# Fitting a minibinder to a DUF2750 protein

How does a small protein grip a surface where greasy side chains lie among charged ones? This site on a DUF2750 domain-containing protein from Alteromonadaceae mixes lysines and aspartates with tryptophan, valine and leucine. A binder has to cover the nonpolar groups without stranding charges away from water.

Target sequence: MLDNDSIHTVTQMREKDAIWILKDDDGCVMLTTDEEDGVPVWSSQEQAVAWTSDDWSHCEPLSINVETWLKKWTVGLMQDQLVIMLNPSEFQEEGVVTSPEAFAEALTK

Starting binder sequence: MRFIWYANDDDDTIYFLRVEEDDDGRILRAYYFSDEDIENPVEISPEEARRLLASGLFDFIYRYRRR

Folding the sequences together gives this model.
Amino acid sequence: MLDNDSIHTVTQMREKDAIWILKDDDGCVMLTTDEEDGVPVWSSQEQAVAWTSDDWSHCEPLSINVETWLKKWTVGLMQDQLVIMLNPSEFQEEGVVTSPEAFAEALTK
Amino acid sequence: MRFIWYANDDDDTIYFLRVEEDDDGRILRAYYFSDEDIENPVEISPEEARRLLASGLFDFIYRYRRR
Repeated sequence: MLDNDSIHTVTQMREKDAIWILKDDDGCVMLTTDEEDGVPVWSSQEQAVAWTSDDWSHCEPLSINVETWLKKWTVGLMQDQLVIMLNPSEFQEEGVVTSPEAFAEALTK
Repeated sequence: MRFIWYANDDDDTIYFLRVEEDDDGRILRAYYFSDEDIENPVEISPEEARRLLASGLFDFIYRYRRR
């Protein structure tokens, strides 16, 4: 269940046709929590870049269009049992955790 | 260890190739399946994975390091 802030974030991704992630030399940046590994995502380049302070200063932003995410990323993330972490920030370091399936459903609405 | 996803978007079907590499870039294992049969990935040899990648039909999607 996505709260209103998360719905707004996903709506922006849909409107801009862009899901922002961070990459480093090893590929897509993933975060590890006590319970799971997940991919952090943002609705804007600026929000992704804002997260690149300190330990993450070596990362670069990359945008993925919605169609590519739905058709290809969603499949891989489901197969690898990875979660989506919506809009991590210094105030919410893991963002809002959701499944690849729920995120994909929200992207299509 | 790194995990790398590729896709071959062929007409109405997308074929996926998932490659597991060690830190030296050697392929350790690979899996192949279509979007019509996601629950039945077929393990293929590193040699077959390299042949598929050399075909030019598979495009990179993303890569990540295992936790």

None of these binders was made or assayed, so every structure and outcome is a prediction. Each variant is built from and compared with the baseline, the best design so far, and its replacements are kept only if it becomes the new baseline.

## R63S

Q: What happens when Arg63, on the binder's fourth strand, shrinks to serine?

A: Predicted binding is stronger, and R63S enters the baseline. Arginine lies against target Asp26 and Gly27, whereas serine hydrogen-bonds to the Asp26 backbone and keeps the main-chain bond with target Cys28. Binder Tyr62 also gains packing against target Leu77. The new hydrogen bond may contribute.

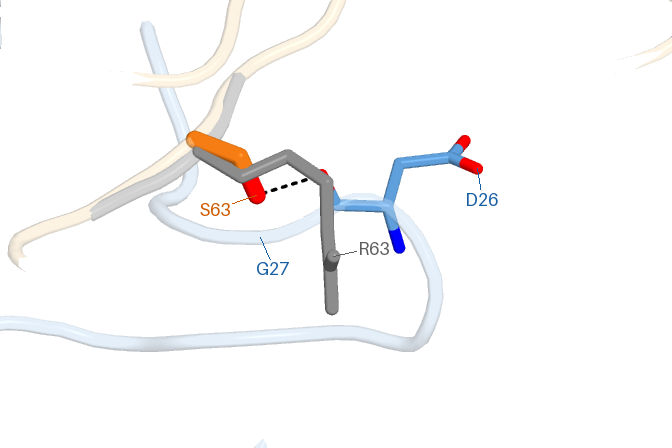
R63S, with the old side chain gray, the new one orange, and target Asp26 and Gly27 blue. The close-ups each come from a single predicted structure, whose polar contacts are dashed; the text goes by what most predictions agree on, which may be fewer bonds.

## F16V

Q: How does valine compare with Phe16 on the binder's second strand?

A: F16V scores far below the baseline. The ring covers target Lys72 and Val75, while valine only grazes Val75, and binder Asp9 loses its salt bridge to Lys72. Valine is hydrophobic but probably too short to reach across the target helix.

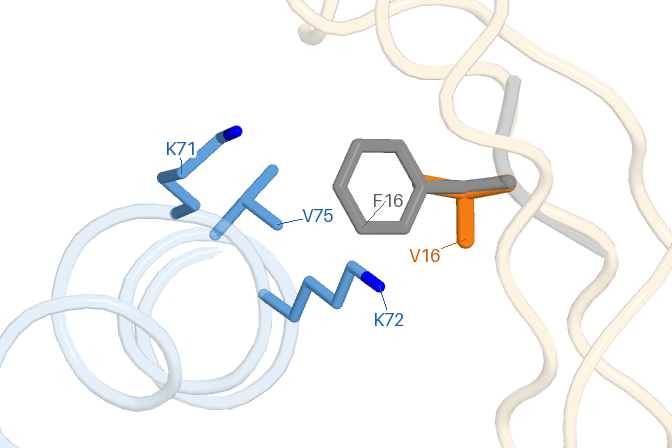
F16V beside target Lys71, Lys72 and Val75.

## I38F and R65Y

Q: What if binder loop residue Ile38 becomes phenylalanine and fourth-strand Arg65 becomes tyrosine?

A: The predicted effect is strongly negative. Phe38 moves onto target Met78, giving up Val75 and the backbone hydrogen bond to Gln79. Uncharged Tyr65 cannot keep the salt bridge to target Asp26. Either loss could be responsible.

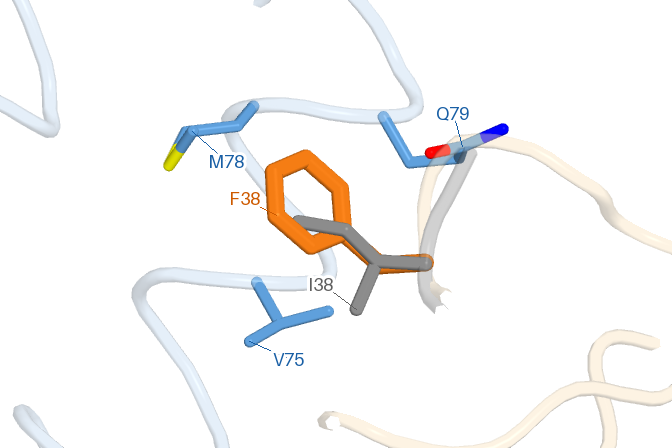
I38F with target Val75, Met78 and Gln79.

## A7I and I61T

Q: Suppose the binder takes isoleucine for first-strand Ala7 and threonine for fourth-strand Ile61?

A: This variant is inferior by the score. Both positions still touch target Lys72, but the smaller, more polar Thr61 loses target Trp73. Binder Asp9 and Phe16 also let go of Lys72, suggesting that the pair disturbs the fit around that lysine.

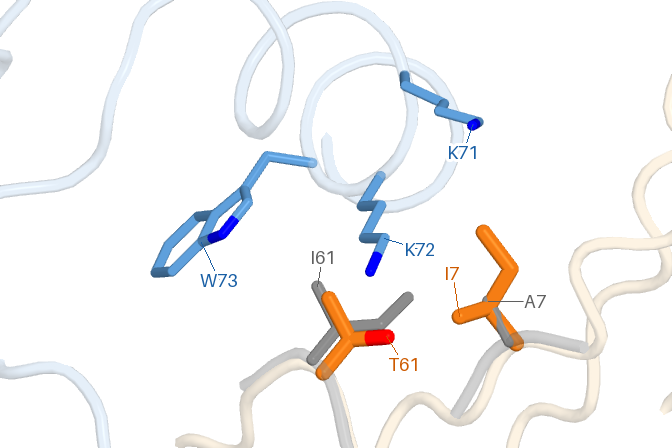
I61T and A7I near target Lys71, Lys72 and Trp73.

## I38V and I61P

Q: What follows from valine at binder position 38 and proline at 61?

A: Predicted binding is much weaker. Val38 keeps the backbone bond to target Gln79 but leaves Val75, and Pro61 loses target Lys72 and Trp73. Binder Asp9's salt bridge goes too. Proline lacks a backbone NH and may distort the strand, though its effect is not isolated.

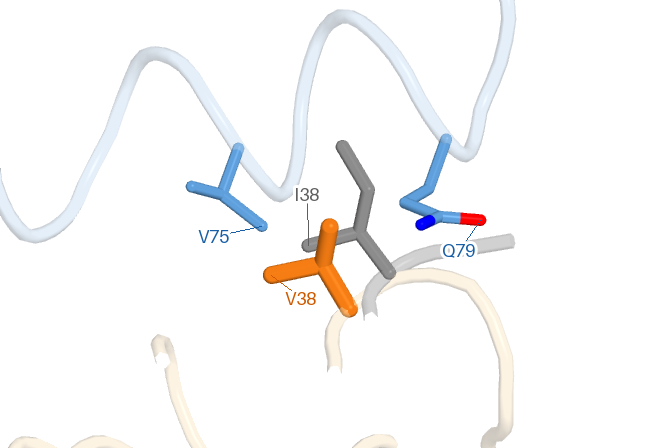
I38V next to target Val75 and Gln79.

## Y64R

Q: How does arginine fare in place of Tyr64 on the binder's fourth strand?

A: Y64R scores below the baseline. Arginine still rests on target Met30 and Leu82 and adds a salt bridge to Asp37, but it gives up tyrosine's packing and hydrogen bond with Asp80. The new charge pair apparently does not repay that loss.

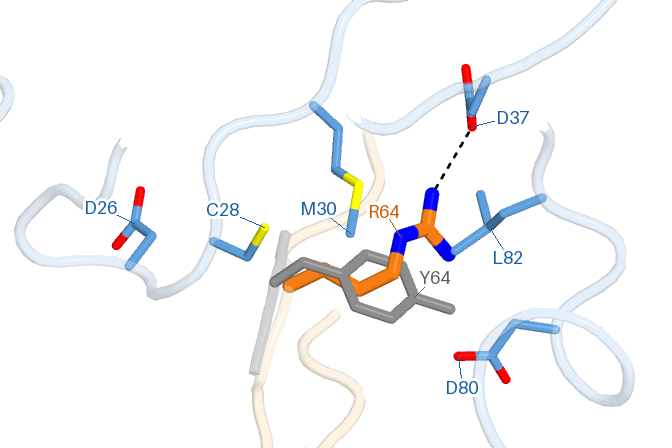
Y64R among target Met30, Asp37, Asp80 and Leu82.

## Y64F and R65I

Q: What if binder Tyr64 becomes phenylalanine and Arg65 becomes isoleucine?

A: The predicted effect is negative. Both keep their packing partners, but the hydrogen bond to target Asp80 and the salt bridge to target Asp26 disappear. At least one of these carboxylates seems to need its polar partner.

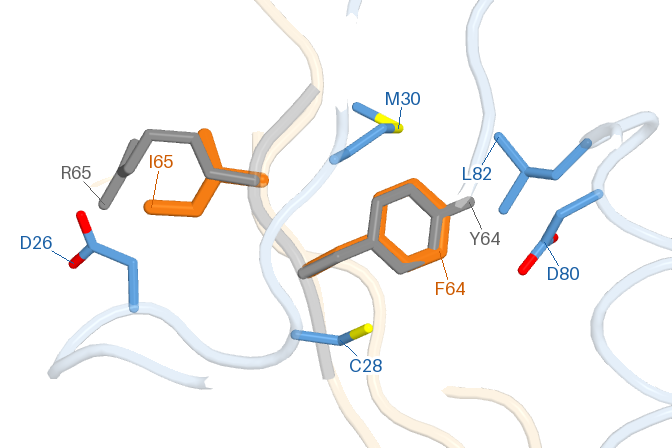
Y64F and R65I with target Asp26, Met30, Asp80 and Leu82.

## R2Q and R66K

Q: What comes of glutamine for the binder's first-strand Arg2, with lysine for fourth-strand Arg66?

A: Predicted binding is about the same, so the baseline stands. Gln2 keeps the hydrogen bond to the target Asp26 backbone, and Lys66 keeps the salt bridge to target Asp37. Arg2's packing on Asp26 and Arg66's bond to the target Asp80 backbone are lost, seemingly at little cost.

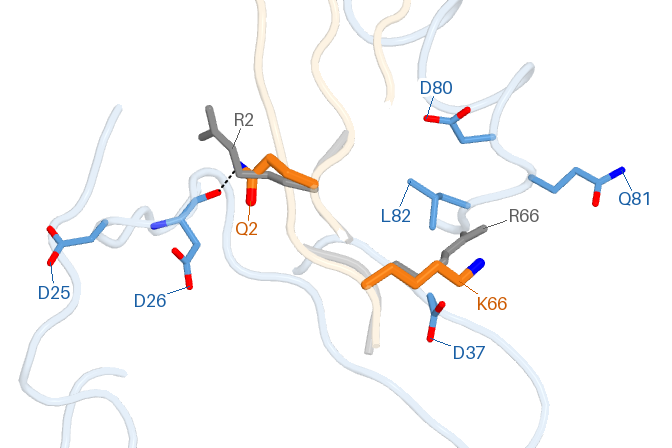
R66K and R2Q with target Asp26, Asp37 and Asp80.

## A7H and I38T

Q: How does the binder respond to histidine at 7 and threonine at 38?

A: Predicted binding is weaker. His7 adds a hydrogen bond to target Lys72, but Thr38 loses target Val75, and binder Arg2 and Asp9 each lose packing. The cost cannot be assigned to either replacement alone.

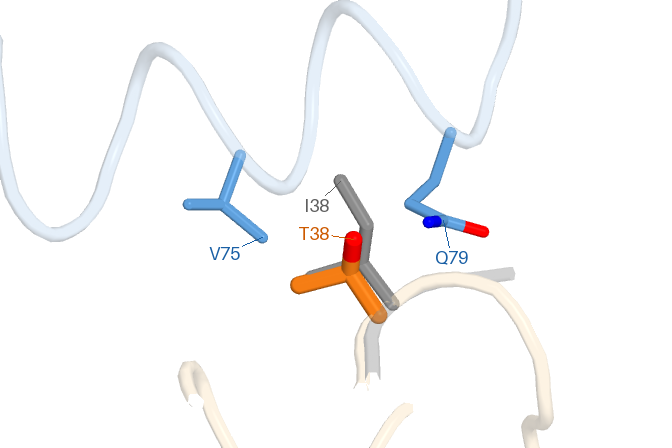
I38T beside target Val75 and Gln79.

## R18I and Y64R

Q: What if Y64R is combined with isoleucine for Arg18 on the binder's second strand?

A: The variant is far inferior by the score. It cannot be placed reliably on the target, so its contacts are unknown. In the baseline, Arg18 forms a salt bridge and Tyr64 a hydrogen bond with target Asp80. Since Y64R alone costs less, removing Arg18 probably adds to the damage.

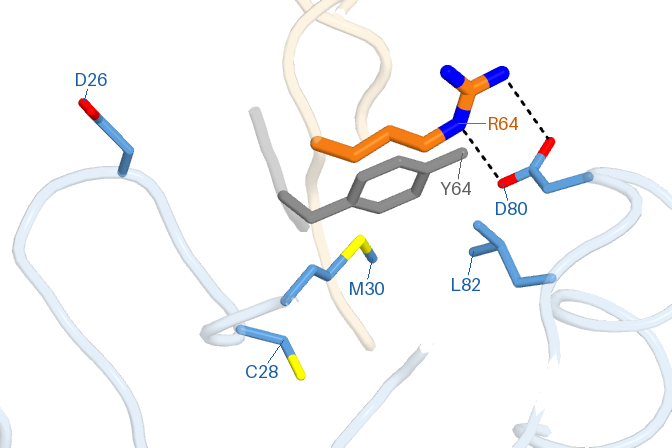
Y64R with target Met30, Asp80 and Leu82.

## I38Y and S63L

Q: What do tyrosine at binder position 38 and leucine at 63 bring?

A: Together they score far below the baseline. Tyr38 keeps the bond to target Gln79 but, like phenylalanine, trades Val75 for Met78. Leu63 lies against target Asp26 and Gly27 with no hydroxyl to bond there, and binder Tyr62 loses packing on target Gly76 and Leu77.

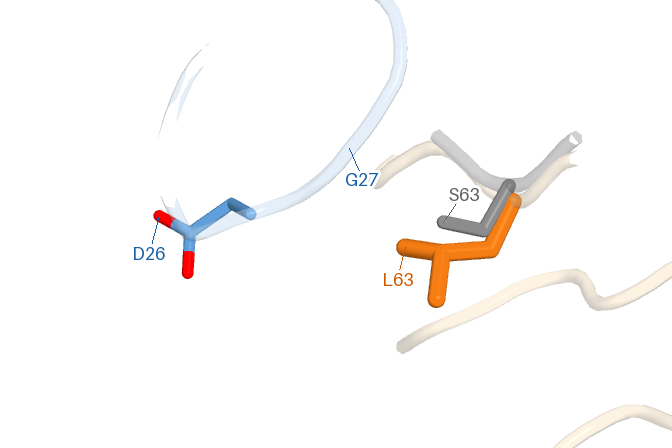
S63L beside target Asp26 and Gly27.

## R2Q and F16M

Q: Suppose R2Q comes with methionine in place of binder Phe16?

A: Predicted binding is much weaker. Gln2 again keeps its hydrogen bond, while Met16 reaches target Val75 but not Lys72. Because R2Q is tolerated alongside R66K, suspicion falls on F16M: a flexible chain may be a poor substitute for a broad ring.

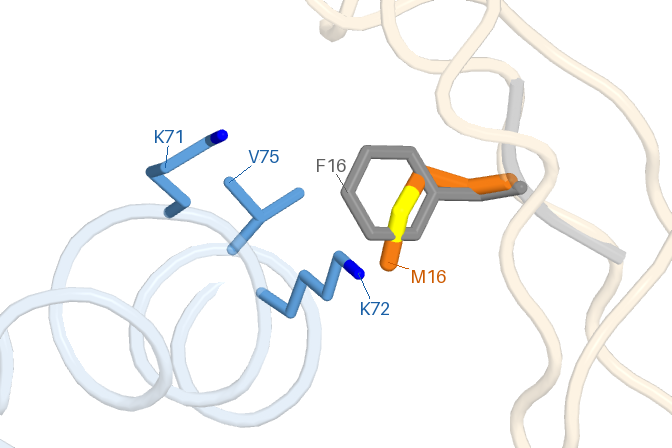
F16M near target Lys71, Lys72 and Val75.

## Y62I

Q: What is the effect of isoleucine for Tyr62 on the binder's fourth strand?

A: The predicted effect is negative. Isoleucine keeps target Trp73 and picks up Cys28, but loses Gly76 and Leu77, including the hydrogen bond to the Leu77 backbone. A flat ring probably covers this stretch of helix better than a short, branched chain.

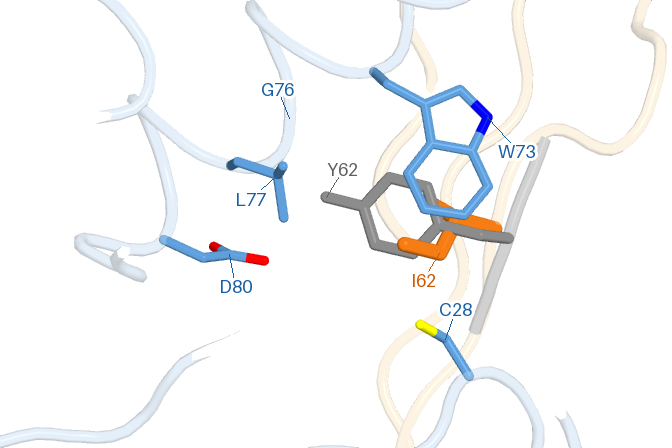
Y62I among target Cys28, Trp73, Gly76 and Leu77.

## R2H and D9Y

Q: What if the binder's first strand takes histidine for Arg2 and tyrosine for Asp9?

A: This variant scores far below the baseline. His2 keeps the bond to the target Asp26 backbone, as glutamine does. Tyr9 gives up the salt bridge and packing with target Lys72 and merely brushes Lys71. The missing negative charge is the likelier cause.

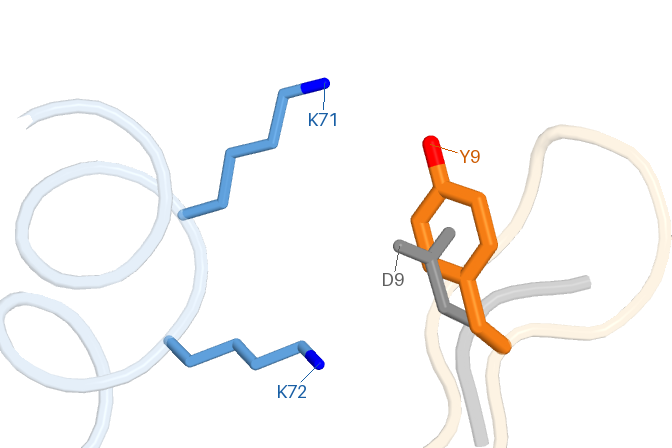
D9Y beside target Lys71 and Lys72.

## A7S and D10Y

Q: What if the same strand takes serine for Ala7 and tyrosine for Asp10?

A: The variant is superior by the score, and both replacements join R63S in the baseline. Ser7 stays against target Lys72 and adds a hydrogen bond to it, though binder Asp9 loses its packing there. Position 10 has no lasting target contact before or after. The small hydroxyl may help, but a contribution from D10Y cannot be excluded.

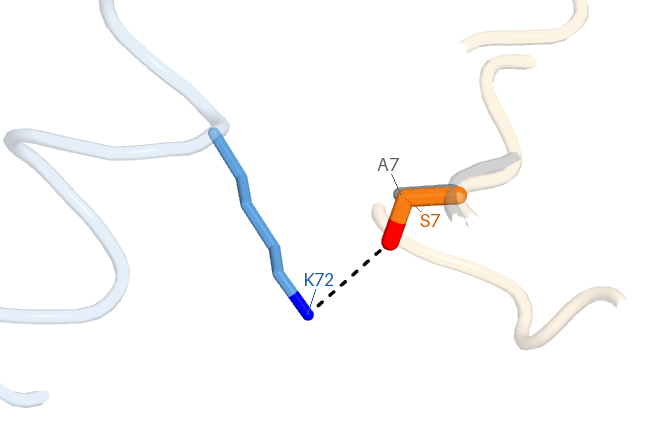
A7S next to target Lys72.

## I38M and S63R

Q: How does the binder fare with methionine at 38 and arginine back at 63?

A: The predicted effect is strongly negative. Met38 keeps target Val75 and the bond to Gln79, but no longer packs against Gln79. Arg63 bonds to the backbones of target Asp25 and Asp26, while binder Arg2 loses its Asp26 bond and Tyr62 loses some packing. Undoing R63S plausibly explains part of the drop.

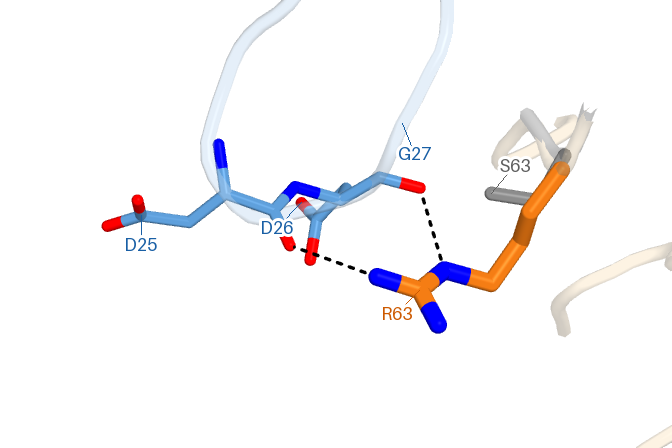
S63R with target Asp25, Asp26 and Gly27.

## S63F

Q: What does phenylalanine do in place of binder Ser63?

A: S63F scores about level with the baseline, which keeps serine. The ring lies on target Asp26 and Gly27, and the main-chain bond to Cys28 survives. This packing may offset the lost Asp26 hydrogen bonds from binder Ser63 and Arg2, and Tyr62's reduced packing. Bulk alone therefore seems not to explain the leucine and arginine variants.

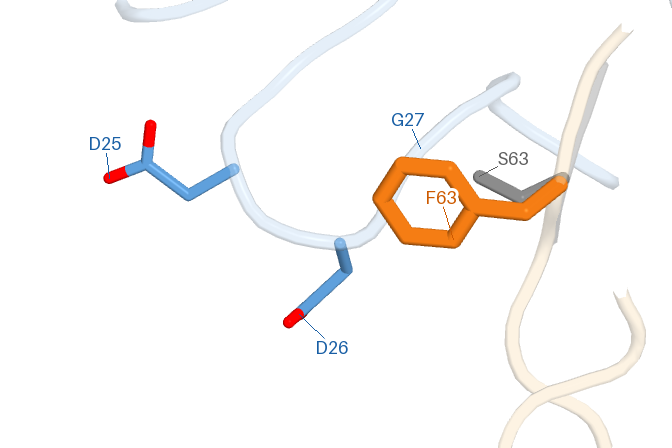
S63F with target Asp25, Asp26 and Gly27.

## I38T and Y62F

Q: What happens when threonine at binder position 38 accompanies phenylalanine at 62?

A: Predicted binding is stronger, and both enter the baseline. Phe62 still covers target Trp73, Gly76 and Leu77 without the hydroxyl's hydrogen bond, suggesting that the ring is what counts. Thr38 retains only the backbone bond to target Gln79. The contacts do not explain the gain, and I38T also appears in a lower-scoring pair with A7H.

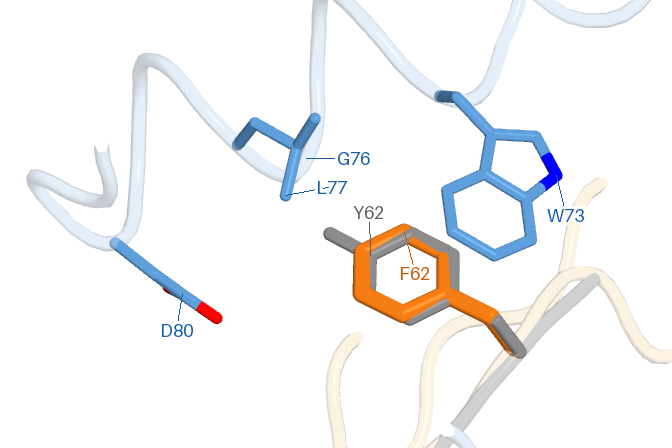
Y62F among target Trp73, Gly76, Leu77 and Asp80.

## R67N

Q: What if the binder's C-terminal Arg67 becomes asparagine?

A: Predicted binding is essentially unchanged, and the baseline keeps arginine. Neither side chain makes a lasting contact with the target, which probably explains the indifference.

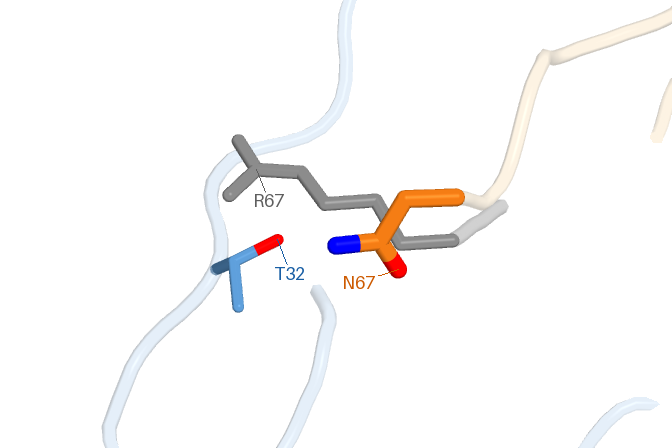
R67N with target Thr32.

## The best design and what the target wants

The best design carries A7S, D10Y, I38T, Y62F and R63S. It scores far above the starting binder, and its interface is modelled with confidence.

Final binder sequence: MRFIWYSNDYDDTIYFLRVEEDDDGRILRAYYFSDEDTENPVEISPEEARRLLASGLFDFIFSYRRR

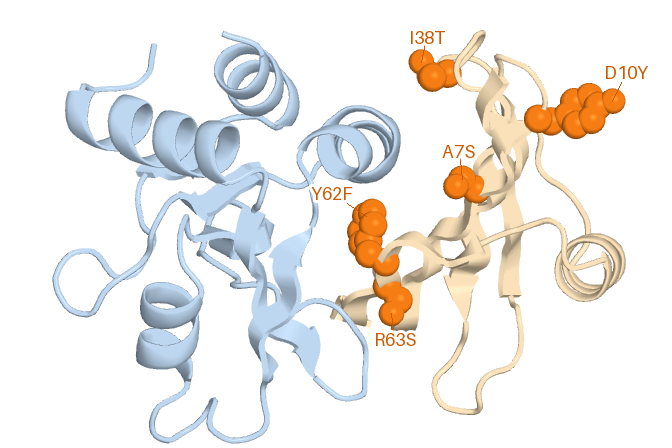
The final complex, with the target pale blue, the binder pale orange, and side chains that differ from the start as orange spheres.

Along the target helix, the predictions favor broad hydrophobic cover: binder Phe16 over target Lys72 and Val75, binder Ile61 against Lys72 and Trp73, and an aromatic ring at binder position 62 over Trp73, Gly76 and Leu77. Binder Trp5, Ile14 and Phe33 also lie on this helix but are never varied.

They also favor partners for the target's charges. Target Lys72 meets binder Asp9 and Ser7, target Asp80 meets binder Arg18 and Tyr64, target Asp26 meets binder Arg65, and target Asp37 accepts arginine or lysine at binder position 66. Binder position 63 pairs its backbone with target Cys28 and does about equally well as serine or phenylalanine. Position 38 makes a backbone bond to target Gln79, with isoleucine or threonine in the leading designs, while positions 2 and 67 appear more forgiving.

The predictions argue against giving up the binder's rings at 16, 62 or 64. On the less certain evidence of paired replacements, they also discourage removing the charges at 9, 18 or 65, placing threonine or proline at 61, and putting an aromatic residue or methionine at 38.